Client: The target is a general stress protein from Burkholderiales. The site spans helices and loops, mixing charged side chains with aromatic ones.

Target: MNKTVTDSTEARSTLWDLIKDIRFAMFTTRHDNGHLHSRPMTTQNSKLDEDQNLWFFMSRKGDPVADFEAEPNVNVSYADTGADSYVSVSGTAAVVDDLAKKQQLWSKMAEAWFPGGVTDPDLALVRVKITHANYWDVKESKVVQLFKMAKAAITGQPPTDLGEHGEIRMN

Starting antibody Fv: VH: QVQLQESGPGLVKPSQTLSLTCTVSAYSITSGDDWNWIRQHPGKGLEWIGYIDVFGLTLYNPSLKSRVTISRDTSKNQFSLKLSSVTAADTAVYYCARSKFRGPFDSWGQGTTLTVSS VL: DIQMTQSPSSLSASVGDRVTITCRASQNVDDYVAWYQQKPGKVPKPLIYSASKLQSGVPSRFSGSGSGTDFTLTISSLQPEDVATYFCHQNDKTQDTFGAGTKLELK

This is the structural model for those sequences.
């Protein structure tokens, strides 16, 4: 029995509550040598809107941008070791050319990393459109699939694993 | 439990540079978090001055940015504030404080009073 | 720059009263608001973070509410030890800013 959250507002609220206070997520891309590469990134969102996007600022010339322009499927993983809570987000990444959105998302973190501001030509605004998210709540011995989008519409392949739902004891 | 302690002069003359040091114990300033300077003017509210993060990157209050430098000495587990060209308006109690990402200032030093007087 | 307009600047209340202090942000700060208590001669102590989450060790008579621009700190039943100055604080934008404070006294 697949318990996909049928209230998208609840799924977004739950996901945001789990990740909003985690400074660094591991952003994983497929590199051109066939390996997966990961690096720490800070989620720039103030909230998770109905469009279900995660936002990041990156150097336009860096490997992550080159990687996902060639292969847009990415994973963004969050760990809160103090709460024993872990989140896996799968989605598709793209650079978005939108000055108003850069200004909306601009923060202390962004200014510290990009002191030239929102018009810096090396600044890339990156959108990850969420296609799948799971979390593990080890303290409650729980694994929950937060939501799942039709993979066939994005990748041309049907979902082969609808995720495990219910409580998993983590001994 | 993290502990913070400010040190520096209590009196500085106008036009001089204020220099304060915050010594952190029971927690490494390179383990994470943001390391902040905050001041409180006599009988008034709080003003954030700036921070230095785990990577040594700094961010400053725009109203003070031209006069502020925050730095750290990781071998001594200290971070420091320099405020140049001080005036009587800079008279305040100066605090160092820790904040977590998107969190409150959850640990404060006891504060040190700075008076700018000729 | 985000301004935090805090009201009232001072108030007096009796033990057992419900006390409400408000802050208004000059622009949307979502829920990134904290509240602090500062007793005379002491350093500020966090009470509330993320607008409504109670800091560990803080009595449950303290609560926070609001999102966007309007925020409230409530003490459900005032106790003598709650005499202090209270500050709101936003940390959503390119700087941290504080309200001017509310001095709470006993009648």

What holds them together?

Consultant: Every structure and binding outcome here is a computed prediction, not a measurement. Binder residues carry HC or LC for heavy or light chain, numbered sequentially along each; residues without a prefix are the target's.

HC D34 and HC D53 form salt bridges with R23, and LC D96 with K108. HC F55 and HC L57 cover the aromatic patch of F24 and W113. In CDR-H3, HC F101 lies against D21, I22, R23, T42 and M109, while HC R102 hydrogen-bonds to the backbone of K20, T43 and N45.

Client: Do HC D33→Y, HC L57→F and LC T94→V make this a better or a worse binder?

Consultant: A worse one, by prediction. HC Y33 loses the aspartate's faint contact with R23, and HC F57 meets W113 as leucine did. LC V94, lacking threonine's hydroxyl, stops grazing E111. HC R102 also loses its bond to T43, which may matter, but no mutation can be singled out.

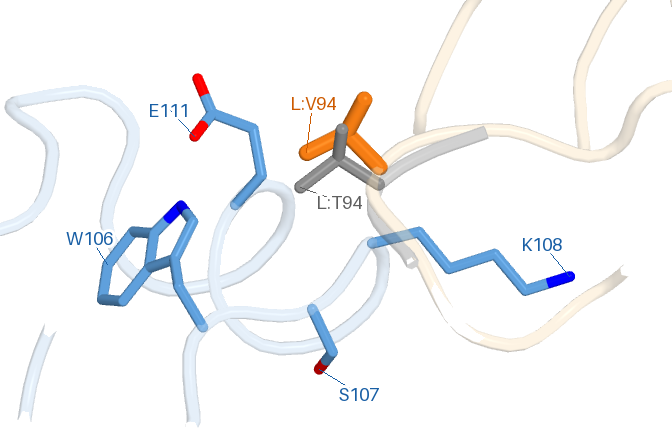
LC T94→V near W106, S107, K108 and E111, with the old side chain gray, the new one orange and target residues blue. Here and below, any dashes link polar atoms that lie close in one sampled model; only those that persist from model to model count as bonds in the text.

Client: Should the variant with HC L59→M, HC F101→Q and LC K93→E be considered a downgrade from the start?

Consultant: Yes, a large predicted downgrade. It has no reliable placement, so its contacts are unknown. Polar glutamine may poorly replace the HC F101 ring, though changing HC L59, which rested on K108 and E111, or LC K93 could contribute.

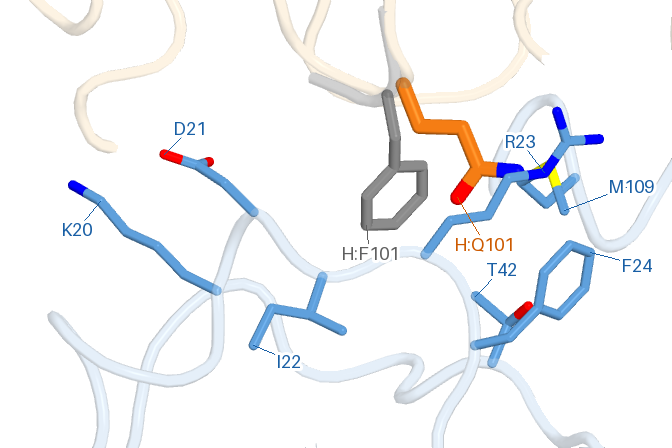
HC F101→Q, overlaid on the earlier pose, near D21, I22, R23, T42 and M109.

Client: Would HC L57→I with HC R102→S bind less well?

Consultant: Yes, much less well in the model, with no dependable pose. Serine is probably too short to supply arginine's hydrogen bonds to the target backbone, although HC L57 changes beside W113 too.

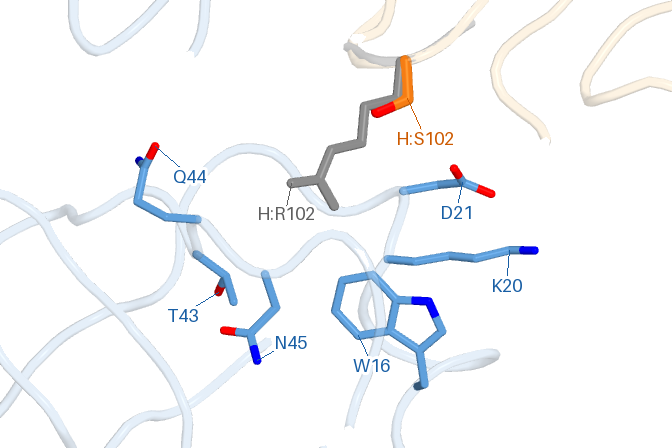
HC R102→S near K20, T43 and N45.

Client: Can I order HC F55→I, HC R102→L and LC D96→Q without worrying about losing binding?

Consultant: No, predicted binding drops sharply, and the pose is uncertain. The variant gives up a ring against F24 and W113, arginine's hydrogen-bond donors, and the charge paired with K108. Any of these could be responsible.

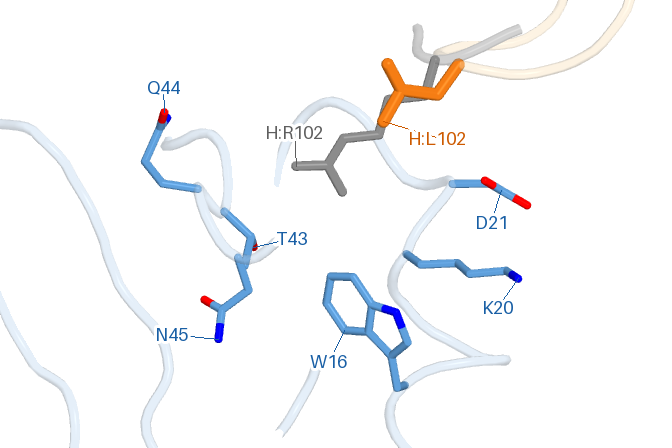
HC R102→L near K20, T43 and N45.

Client: Would HC Y51→A, HC F101→L and LC T94→A give a stronger or a weaker candidate?

Consultant: Far weaker, the prediction suggests, and it cannot be placed with confidence. All three side chains shrink, plausibly removing support around K108 and the surface that HC F101 covers.

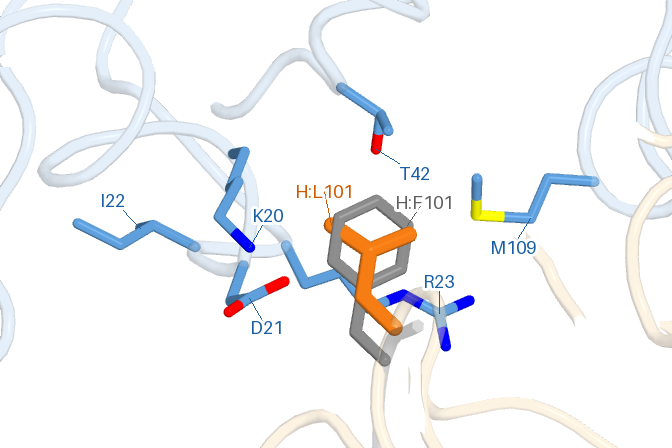
HC F101→L near D21, I22, R23, T42 and M109.

Client: Is the variant with HC V54→L, HC G56→A and HC L57→I an improvement?

Consultant: No, it is predicted to be on par. In CDR-H2, HC L54 reaches F24 where valine only brushed R23, and HC I57 keeps W113 while adding A112. HC A56, like the glycine, makes no lasting contact. These hydrophobic swaps seem tolerated, but the start remains the best design so far.

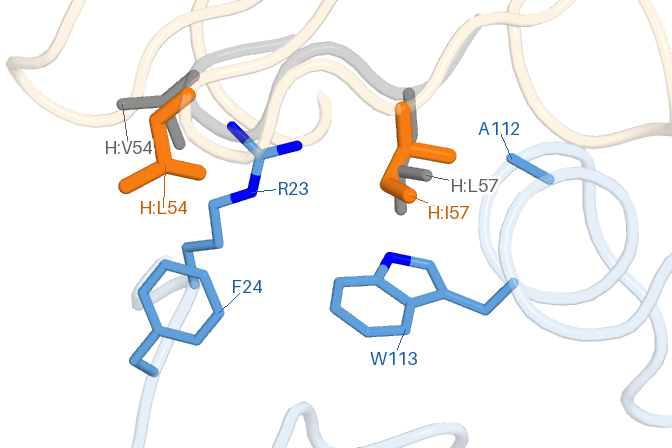
HC L57→I and HC V54→L near R23, F24, A112 and W113.

Client: Do LC D30→Y and LC D92→H make a better or a worse binder?

Consultant: A better one, as modelled. LC Y30 trades aspartate's hydrogen bond to S46 for packing against S46 and K47, while LC H92 bonds to S46, which its predecessor hardly reached. LC K93 gains a bond to the Q104 backbone, though HC D53 loses its bridge to R23. The closer light-chain fit seems to outweigh that loss, and both mutations carry forward.

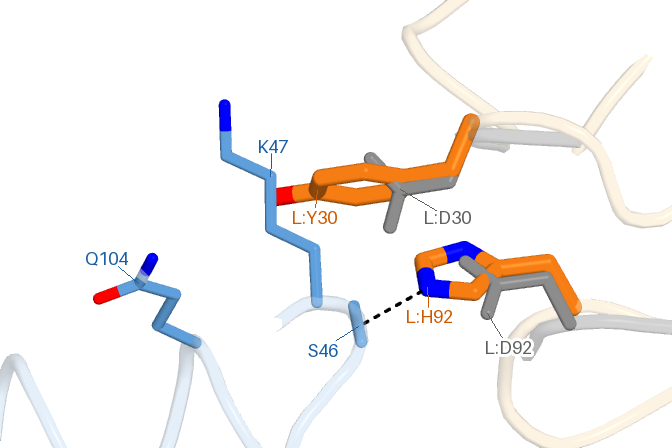
LC D30→Y and LC D92→H near S46, K47 and Q104.

Client: Is HC V54→P with LC K93→G a downgrade from the best design so far?

Consultant: No, essentially a lateral move in the prediction. Proline settles against R23, where valine had no stable contact. Glycine loses the backbone bonds to Q103, Q104 and K108, and LC H92 loses its bond to S46. Gain and losses may cancel, and the pair is not adopted.

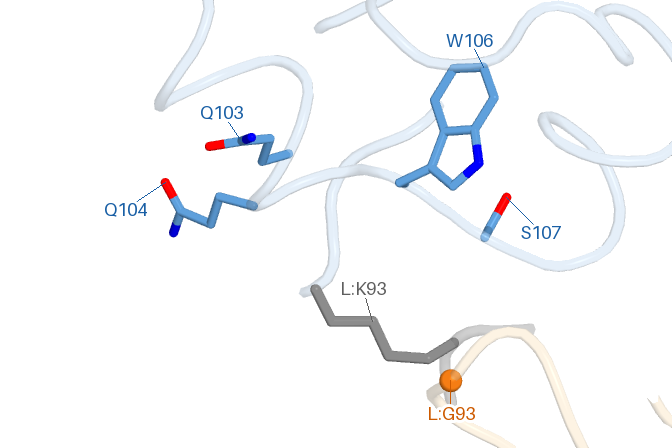
LC K93→G near Q103, Q104, W106 and S107.

Client: Would HC D34→E, HC V54→P and LC K93→G together bind less well?

Consultant: No, they are expected to bind about as well. The longer glutamate keeps the R23 salt bridge and adds packing, while proline only skims R23. LC G93 loses the bonds to Q103 and Q104 but retains the main-chain bond with K108, which needs no side chain. The best design so far is unchanged.

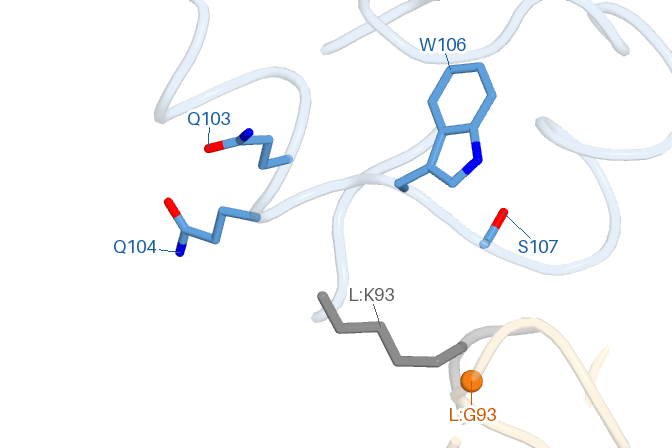
LC K93→G beside Q103, Q104, W106 and S107.

Client: Can I order HC D34→E, HC L59→A and LC K93→G without losing binding?

Consultant: Yes, predicted binding improves, and all three carry forward. HC A59 lets go of E111 but stays on K108, framework residue HC W48 joins it, and LC G93 keeps its K108 bond. HC E34 loses the R23 bridge as HC D53 regains one.

Unlike the previous variant, this has HC A59 and retains HC V54. A smaller side chain beside K108 may help, but the HC W48 contact appears in both variants, so it cannot explain the gain alone.

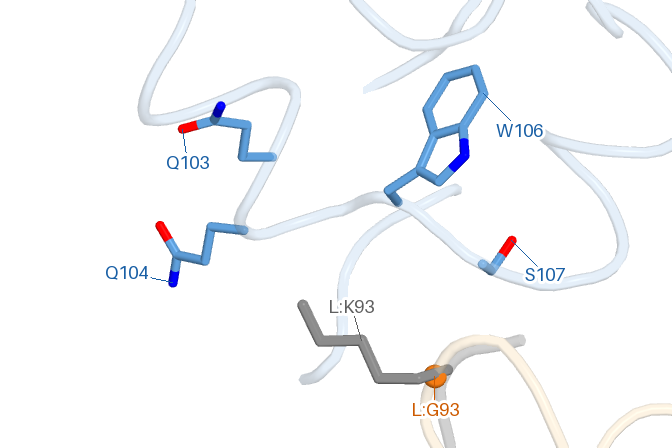
LC K93→G with Q103, Q104, W106 and S107.

Client: Would adding HC V54→P, HC F55→L and HC K100→A make a stronger or a weaker candidate?

Consultant: Stronger, it seems from the model, so these are kept. HC P54 adds R23 to valine's contact with F24, and HC L55 holds F24 but leaves W113. HC A100 meets D21, where lysine had no settled contact.

The pose shifts: HC E34 bridges to R23, and HC F101 moves from D21, I22 and R23 to Q44 and S107. Smaller side chains may allow this reseating, but the credit belongs to the set.

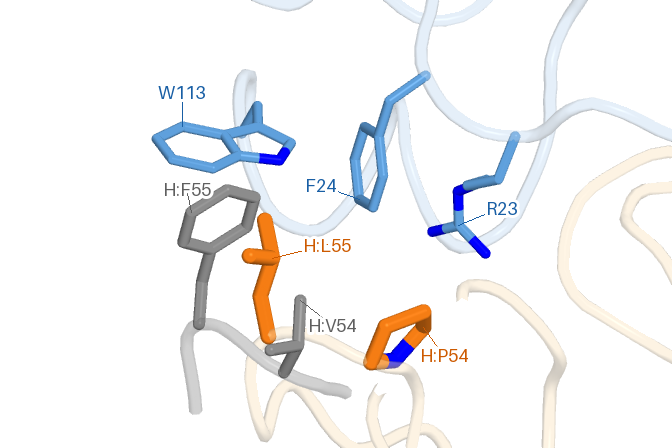
HC F55→L and HC V54→P near R23, F24 and W113.

Client: Is the variant with HC E34→D, HC P54→Q and LC Y30→F an improvement over that?

Consultant: No, a predicted step backward. Aspartate preserves the R23 bridge, but glutamine only grazes R23 and F24. LC Y30 rests on Q104 in the shifted pose, and phenylalanine loses that contact, while LC H92 loses its Q104 backbone bond. Proline's compact ring, tyrosine's hydroxyl or both may matter.

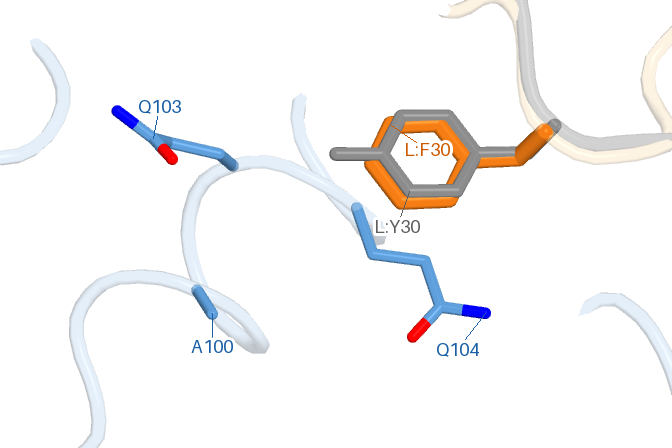
LC Y30→F near the target's A100, Q103 and Q104.

Client: Do HC P54→F, HC L57→N and LC H92→D give a better or a worse binder?

Consultant: A far worse one, as computed. HC F54 still covers R23 and F24, but polar HC N57 leaves W113 for A112. LC D92 bonds to S46 instead of the Q103 and Q104 backbone. The pose shifts, and HC R102 loses its Q44 bond. Uncovering W113 and losing histidine's hydrogen-bond donor are plausible causes.

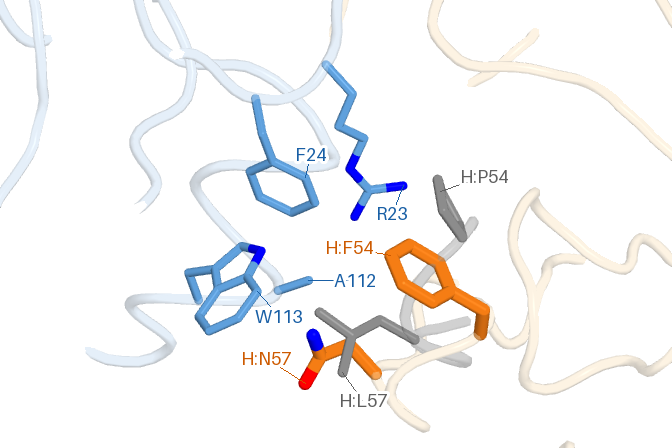
HC P54→F and HC L57→N near R23, F24, A112 and W113.

Client: Should HC F101→L with LC S50→N count as a downgrade?

Consultant: Yes, a predicted downgrade. Phenylalanine fits against T42, Q44, S107 and M109, whereas leucine merely brushes R23, T42 and T43. HC R102 also comes off S46. LC N50 only skims S46, as serine did, so the missing ring is the likelier cause.

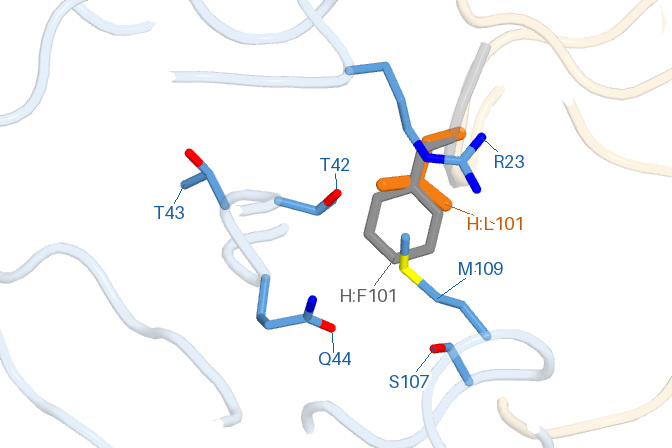
HC F101→L near T42, Q44, S107 and M109.

Client: Which design is best overall?

Consultant: The one carrying HC D34→E, HC V54→P, HC F55→L, HC L59→A, HC K100→A, LC D30→Y, LC D92→H and LC K93→G. It is predicted to bind far better than the start, with a confidently modelled interface.

Final design: VH: QVQLQESGPGLVKPSQTLSLTCTVSAYSITSGDEWNWIRQHPGKGLEWIGYIDPLGLTAYNPSLKSRVTISRDTSKNQFSLKLSSVTAADTAVYYCARSAFRGPFDSWGQGTTLTVSS VL: DIQMTQSPSSLSASVGDRVTITCRASQNVYDYVAWYQQKPGKVPKPLIYSASKLQSGVPSRFSGSGSGTDFTLTISSLQPEDVATYFCHQNHGTQDTFGAGTKLELK

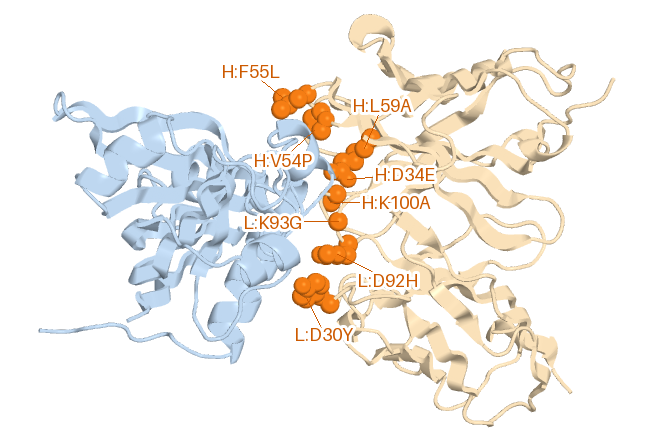
The whole final complex, with the target pale blue, the binder pale orange and side chains that differ from the start as orange spheres.

Client: What does this target want from a binder?

Consultant: The predictions favor an aromatic ring at HC 101 and a backbone-bonding arginine at HC 102; every variant replacing either fares worse, though always alongside other mutations. They favor acids at HC 34 and HC 53 for R23, and at LC 96 for K108, which HC W48 and HC Y51 flank. F24 and W113 suit nonpolar side chains at HC 54, HC 55 and HC 57. LC Y30 and LC H92 supply packing and hydrogen bonds around Q104, and small residues at HC 59, HC 100 and LC 93 do well in combination.

They argue against shrinking HC F101 or HC R102, putting polar residues on the aromatic patch, or assuming that an extra contact alone means a better design.